# Tuning a minibinder against FabZ

The target is bacterial 3-hydroxyacyl-[acyl-carrier-protein] dehydratase FabZ.

Target sequence: MSEPYDIARVLEALPHRYPLLLVDRVAELEKGKRIRAIKAVTMNEQFFQGHFPGRPIMPGVLQIEALAQASGILGIETLDLAGTGKLVYFMAIESAKFRAPVEPGCLLELESEFVQQRSKICKFACKASVEGKVTCEVGITAMIADS

Starting binder, the first template: GYEYEQDFRGLFKYLSRPAIIAYGIGHEYLHLRFGERAAERFAREVRRRARTVPIAAKVEALHREAVARAERERRQ

All structures and binding outcomes here are computational predictions, not measurements.

## 1. Q6I/P54Q/E60N

Problem: Binder Q6 makes a backbone hydrogen bond with target A96 and rests against target F98. Binder P54 and E60 lack steady target contacts. Does Q6I/P54Q/E60N tighten or loosen the modelled complex?

Solution: Neither, so the template stays. I6 keeps both contacts, probably because backbone pairing does not need glutamine's side chain.

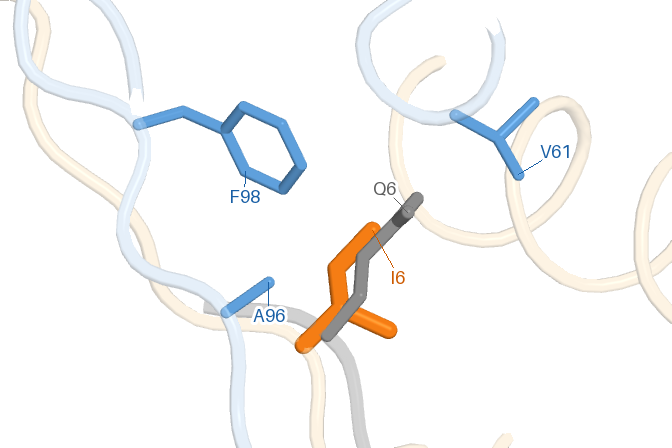
Q6I beside target V61, A96 and F98, with the old side chain gray, the new one orange and target residues blue. These views use one predicted model apiece and draw its polar contacts as dashes; the discussion ignores those that don't recur across predictions.

## 2. H31A

Problem: H31, in the binder's first helix, has no steady target contact. Is H31A predicted to bind worse than the template?

Solution: Yes, far worse, and the binder cannot be placed reliably. Interface contacts do not explain the loss.

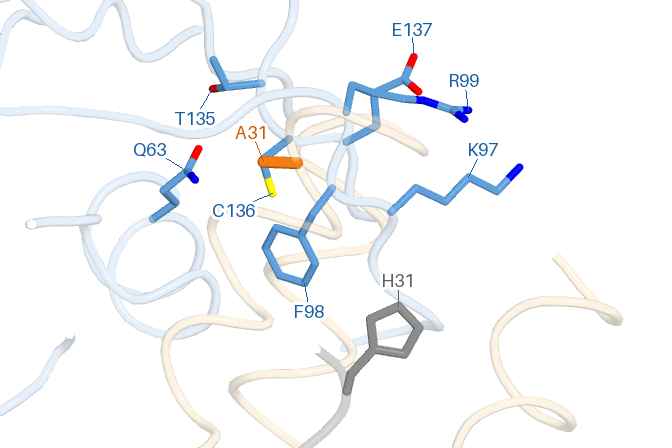
H31A overlaid on the template pose, near target Q63, K97, F98 and R99.

## 3. E5K/R17N/Y29I

Problem: Binder E5 touches target K97, R17 forms a salt bridge with target E65, and Y29 leans on target F52. How does E5K/R17N/Y29I change affinity?

Solution: Predicted affinity falls sharply, with no dependable pose. Charge repulsion, a broken salt bridge and lost aromatic packing could each contribute.

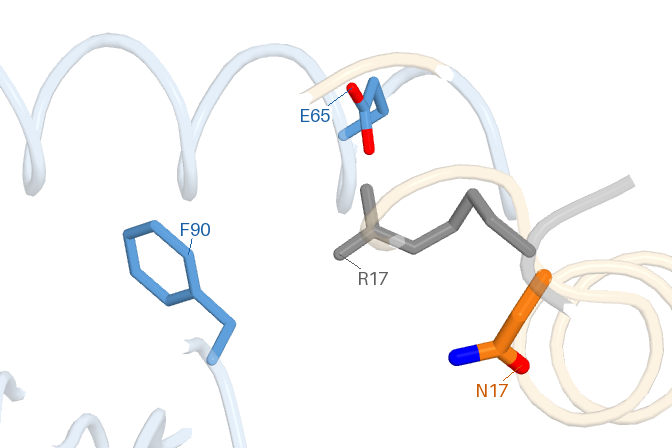
R17N with target E65 and F90.

## 4. Y2G

Problem: Binder Y2 lies against target F98, R99, A100 and P101. What's the verdict on Y2G?

Solution: Unfavorable, with much weaker predicted binding and an uncertain pose. Glycine has no side chain to cover this patch, which suggests that the ring anchors the binder's N-terminus.

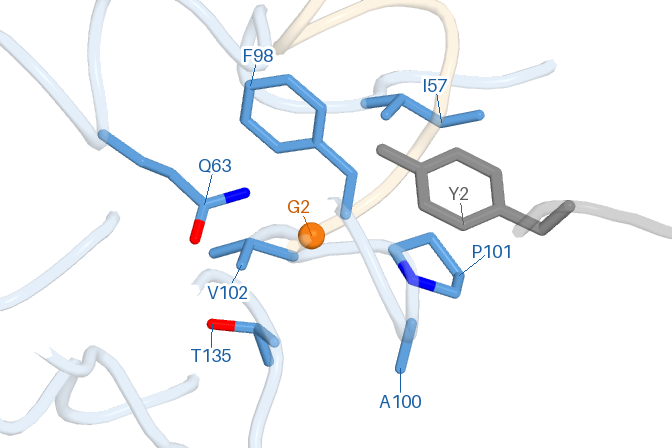
Y2G overlaid on the template pose, near target F98, A100 and P101.

## 5. D7N

Problem: D7, on the binder's strand, only grazes target S95. Does D7N tighten or loosen the modelled complex?

Solution: It tightens the modelled complex and becomes the template. N7 just brushes target E94 and S95, but binder E5 gains a hydrogen bond to target S95, and binder F8 pairs its backbone with target E94. Removing a negative charge near that glutamate may let the strand settle.

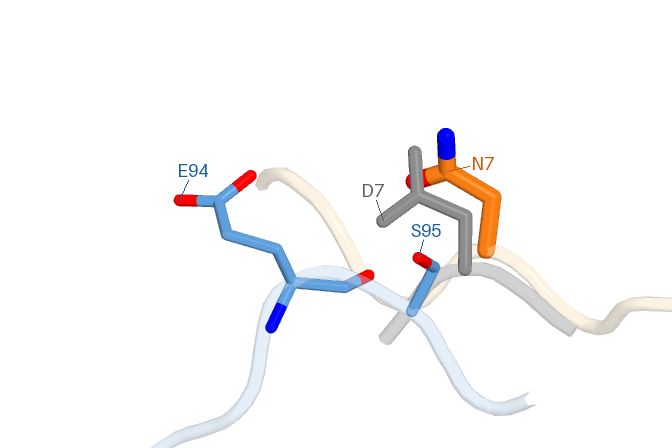
D7N with target E94 and S95.

## 6. R69L

Problem: R69, in the binder's third helix, makes no lasting target contact. Is R69L expected to bind worse than the template?

Solution: No, predicted binding is about equal, and the template stays. Leucine does not engage the target either.

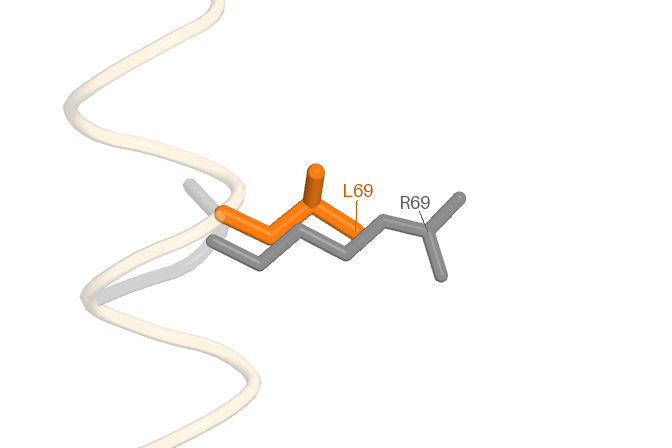
R69L, with no target residue close enough to draw.

## 7. Y2E/F12H/I21V

Problem: Binder Y2 covers target F98 to P101, F12 covers target F90 to I93, and I21 touches target E65. How does Y2E/F12H/I21V change affinity?

Solution: Predicted affinity drops steeply. E2 gains a salt bridge to target R55 but keeps only P101 from the old patch. H12 holds just target M91 and A92, V21 skims target V61, and backbone bonds to target E94 disappear. New charge pairing apparently cannot repay these losses.

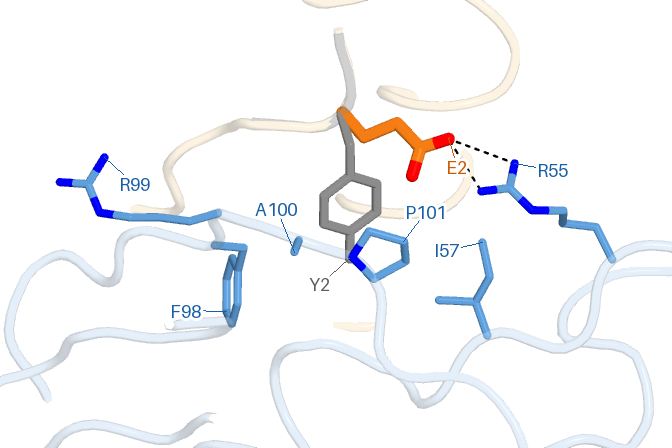
Y2E with target R55, I57 and F98 to P101.

## 8. Y2E/E3V/E28D

Problem: Binder Y2 spans target F98 to P101, and E3 meets target R99. Binder E28 touches target P59 and hydrogen-bonds to target H51 and the G60 backbone. What's the verdict on Y2E/E3V/E28D?

Solution: Unfavorable: computed binding is far weaker, with no trustworthy placement. Aspartate may be too short for E28's hydrogen bonds, though losing the Y2 ring could suffice.

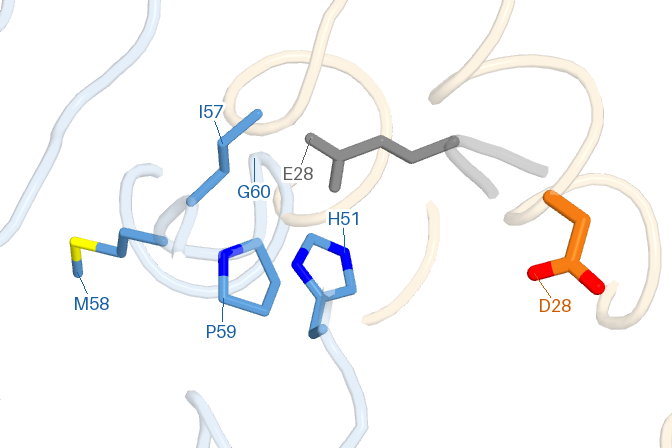
E28D overlaid on the template pose, near target H51, P59 and G60.

## 9. Y2M/E3W/F12M

Problem: In the binder's loops, Y2 contacts target F98 to P101, E3 target R99, and F12 target F90 to I93. Does Y2M/E3W/F12M tighten or loosen the modelled complex?

Solution: The modelled complex loosens greatly. W3 still meets target R99, but M2 hardly reaches target F98 and R99, and M12 loses target F90. Flexible methionines may be poor substitutes for flat rings here.

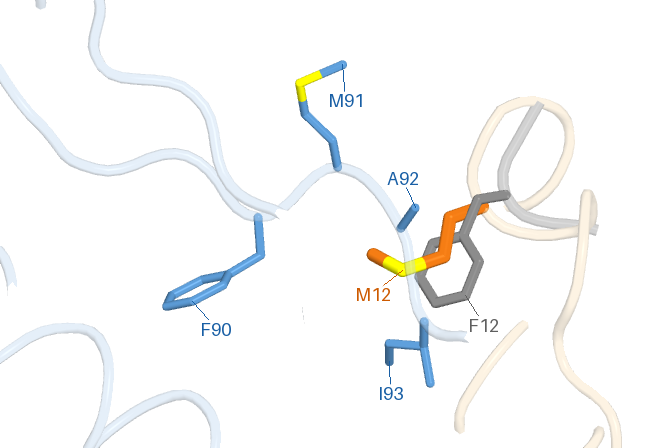
F12M with target F90 to I93.

## 10. N7H/F8R/G24F

Problem: Binder F8 nestles among target V61, I64 and I93. Binder N7 grazes target E94 and S95, and G24 grazes target V61. Is N7H/F8R/G24F predicted to bind worse than the template?

Solution: Yes, much worse, with no clear pose. Arginine probably suits the hydrophobic patch badly, and F24 may crowd target V61.

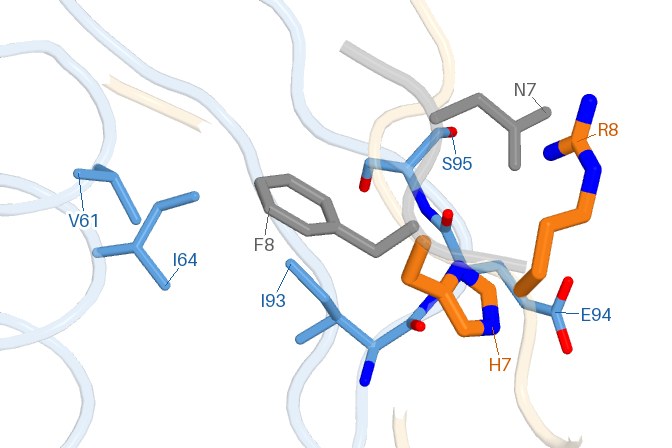
F8R and N7H overlaid on the template pose, near target V61, I64 and I93 to S95.

## 11. Y4E/Q6L/F12Y

Problem: Binder Y4 and Q6 pair backbones with target F98 and A96 respectively, and both lean on F98. Binder F12 covers target F90 to I93. How does Y4E/Q6L/F12Y change affinity?

Solution: Expected affinity is far lower, and the pose is unresolved. Trading a ring for a charge beside target F98 is a plausible cause, though it is not tested alone.

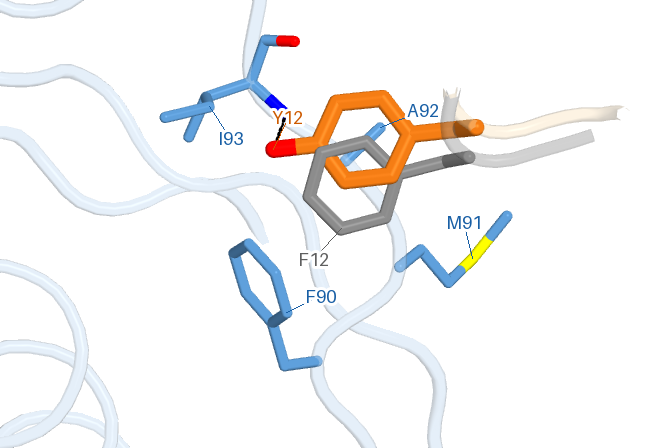
F12Y with target F90 to I93.

## 12. A57P

Problem: A57, in the binder's third helix, has no steady partner on the target. What's the verdict on A57P?

Solution: Strongly unfavorable for predicted binding. P57 makes no steady contact either, but the pose shifts and binder E5 loses target S95. Proline may distort the helix and disturb the interface indirectly.

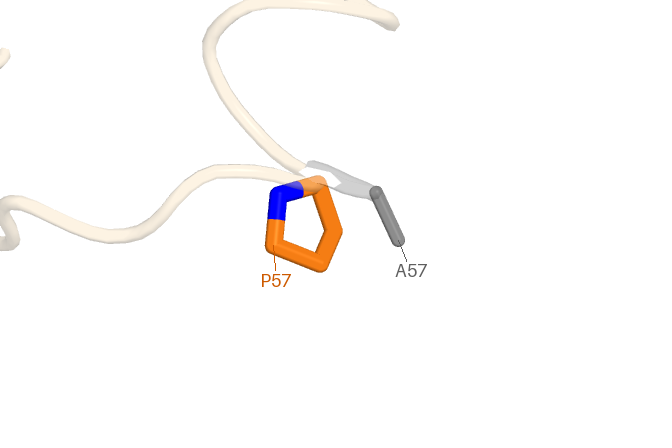
A57P, with no target residue near enough to show.

## 13. F12Y

Problem: Binder F12 sits over target F90 to I93. Does F12Y alone tighten or loosen the modelled complex?

Solution: Neither, and the template keeps F12. Y12 retains target F90, A92 and I93, so either ring seems adequate. This points toward Y4E or Q6L as the trouble in design 11.

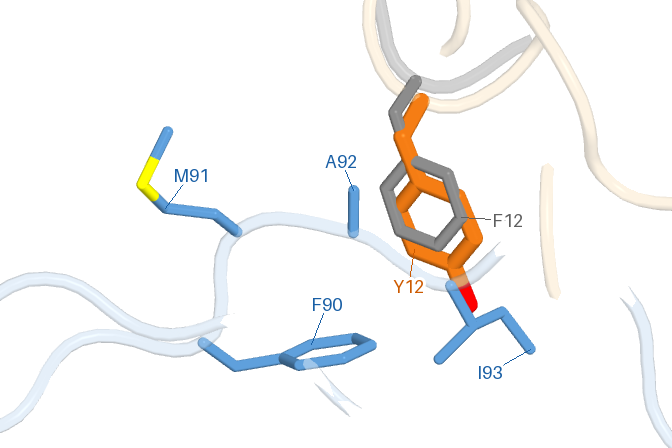
F12Y beside target F90, M91, A92 and I93.

## 14. N7H/F8S/F12M

Problem: Binder N7 brushes target E94 and S95, F8 contacts target V61, I64 and I93, and F12 covers target F90 to I93. Is N7H/F8S/F12M expected to bind worse than the template?

Solution: Yes, the prediction is far worse, without a reliable pose. Losing both rings around target I93 is a likely reason, although N7H, shared with design 10, may contribute.

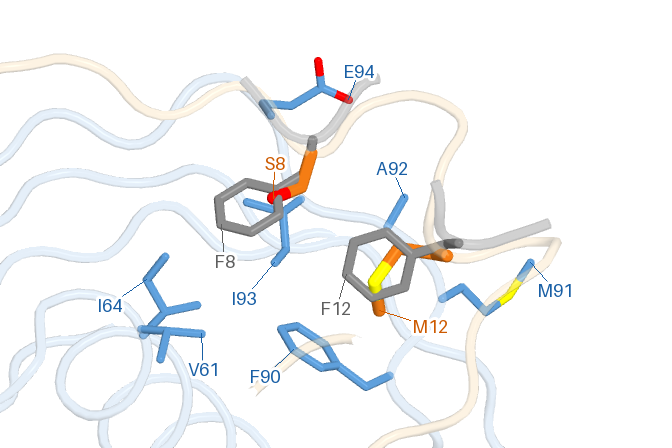
F12M and F8S with target V61, I64 and F90 to E94.

## 15. E5D/Q6A/R17I

Problem: Binder E5 contacts target S95 and K97, and Q6 target A96 and F98. Binder R17 bridges to target E65 and hydrogen-bonds to the target F90 backbone. How does E5D/Q6A/R17I change affinity?

Solution: Predicted affinity plunges, leaving the placement uncertain. As in design 3, the arginine needed for the salt bridge is gone, but shorter strand side chains may also cost packing.

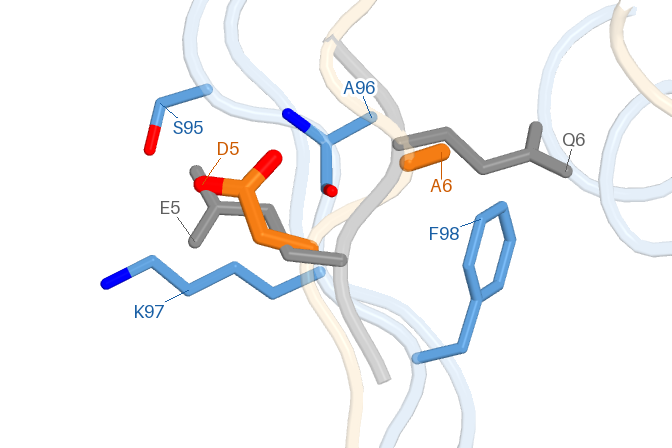
Q6A and E5D with target S95 to F98.

## 16. Q6I/G24A/H27F

Problem: Binder Q6 meets target A96 and F98. In the first helix, G24 scarcely reaches target V61 and H27 has no steady target contact. What's the verdict on Q6I/G24A/H27F?

Solution: Favorable: predicted binding improves, and this becomes the template. I6 keeps the old contacts and F27 adds none. Binder A24, I21 and I25 now press on target V61, while F8 releases it. Alanine may fill a small gap and steady the helix, though its effect is not isolated.

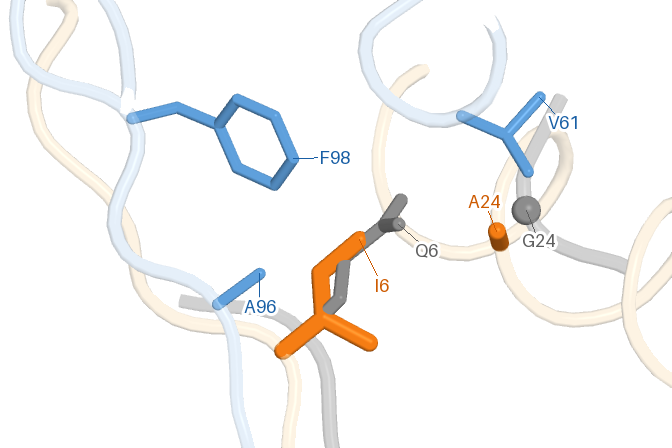
Q6I and G24A with target V61, A96 and F98.

## 17. I21F/K58E/R69L

Problem: Binder I21 rests on target V61, while K58 and R69, in the third helix, lack steady target contacts. Does I21F/K58E/R69L tighten or loosen the modelled complex?

Solution: It tightens the modelled complex, and all three mutations are kept. F21 reaches target L62 as well as V61, while E58 and L69 stay off the interface. Broader hydrophobic packing is the likeliest reason, since R69L alone was neutral, but K58E could contribute.

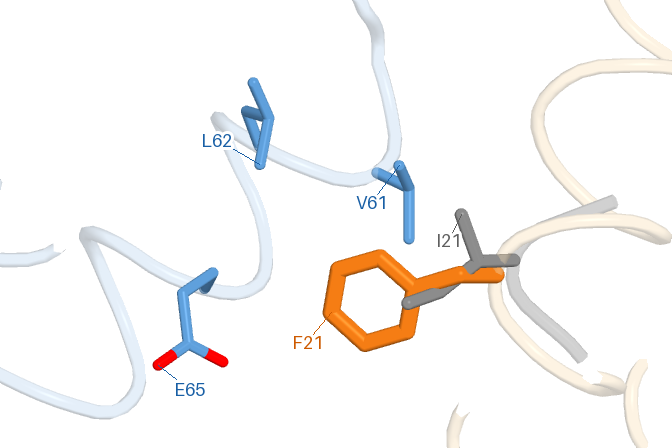
I21F with target V61, L62 and E65.

## What FabZ wants from a binder

Design 17 is the best overall, carrying Q6I/D7N/I21F/G24A/H27F/K58E/R69L. It is predicted to bind far better than the start, with a confidently modelled interface.

Final sequence: GYEYEINFRGLFKYLSRPAIFAYAIGFEYLHLRFGERAAERFAREVRRRARTVPIAAEVEALHREAVALAERERRQ

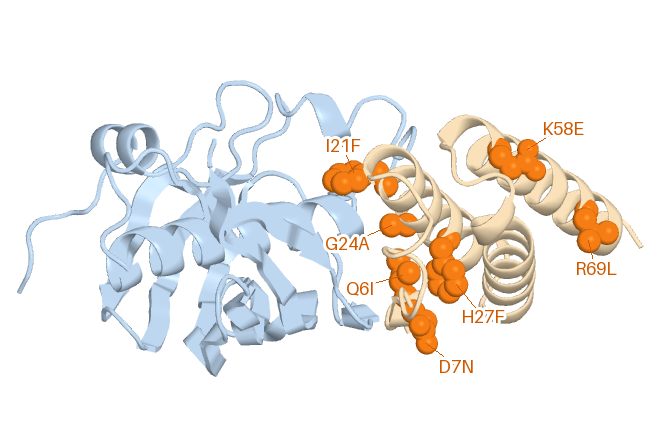
The final complex, with the target pale blue, the binder pale orange and side chains that differ from the start as orange spheres.

The predictions favor a binder that pairs its backbone, at positions 4, 6, 8 and 9, with target F98, A96 and E94, and has neutral asparagine rather than aspartate at position 7. They favor rings around that strand: Y2 and Y4 by target F98, F8 against target I64 and I93, and phenylalanine or tyrosine at 12.

On the binder's first helix, they favor hydrophobic F21, small A24 and I25 around target V61. R17 pairs with target E65, E28 bonds to target H51 and G60, and Y29 and L32 cover target F52. Most of these roles are inferred from contacts or combined mutations.

The predictions argue against removing the rings, charging the hydrophobic contacts or replacing R17. They also disfavor H31A and A57P, so a position without target contacts is not necessarily free to change.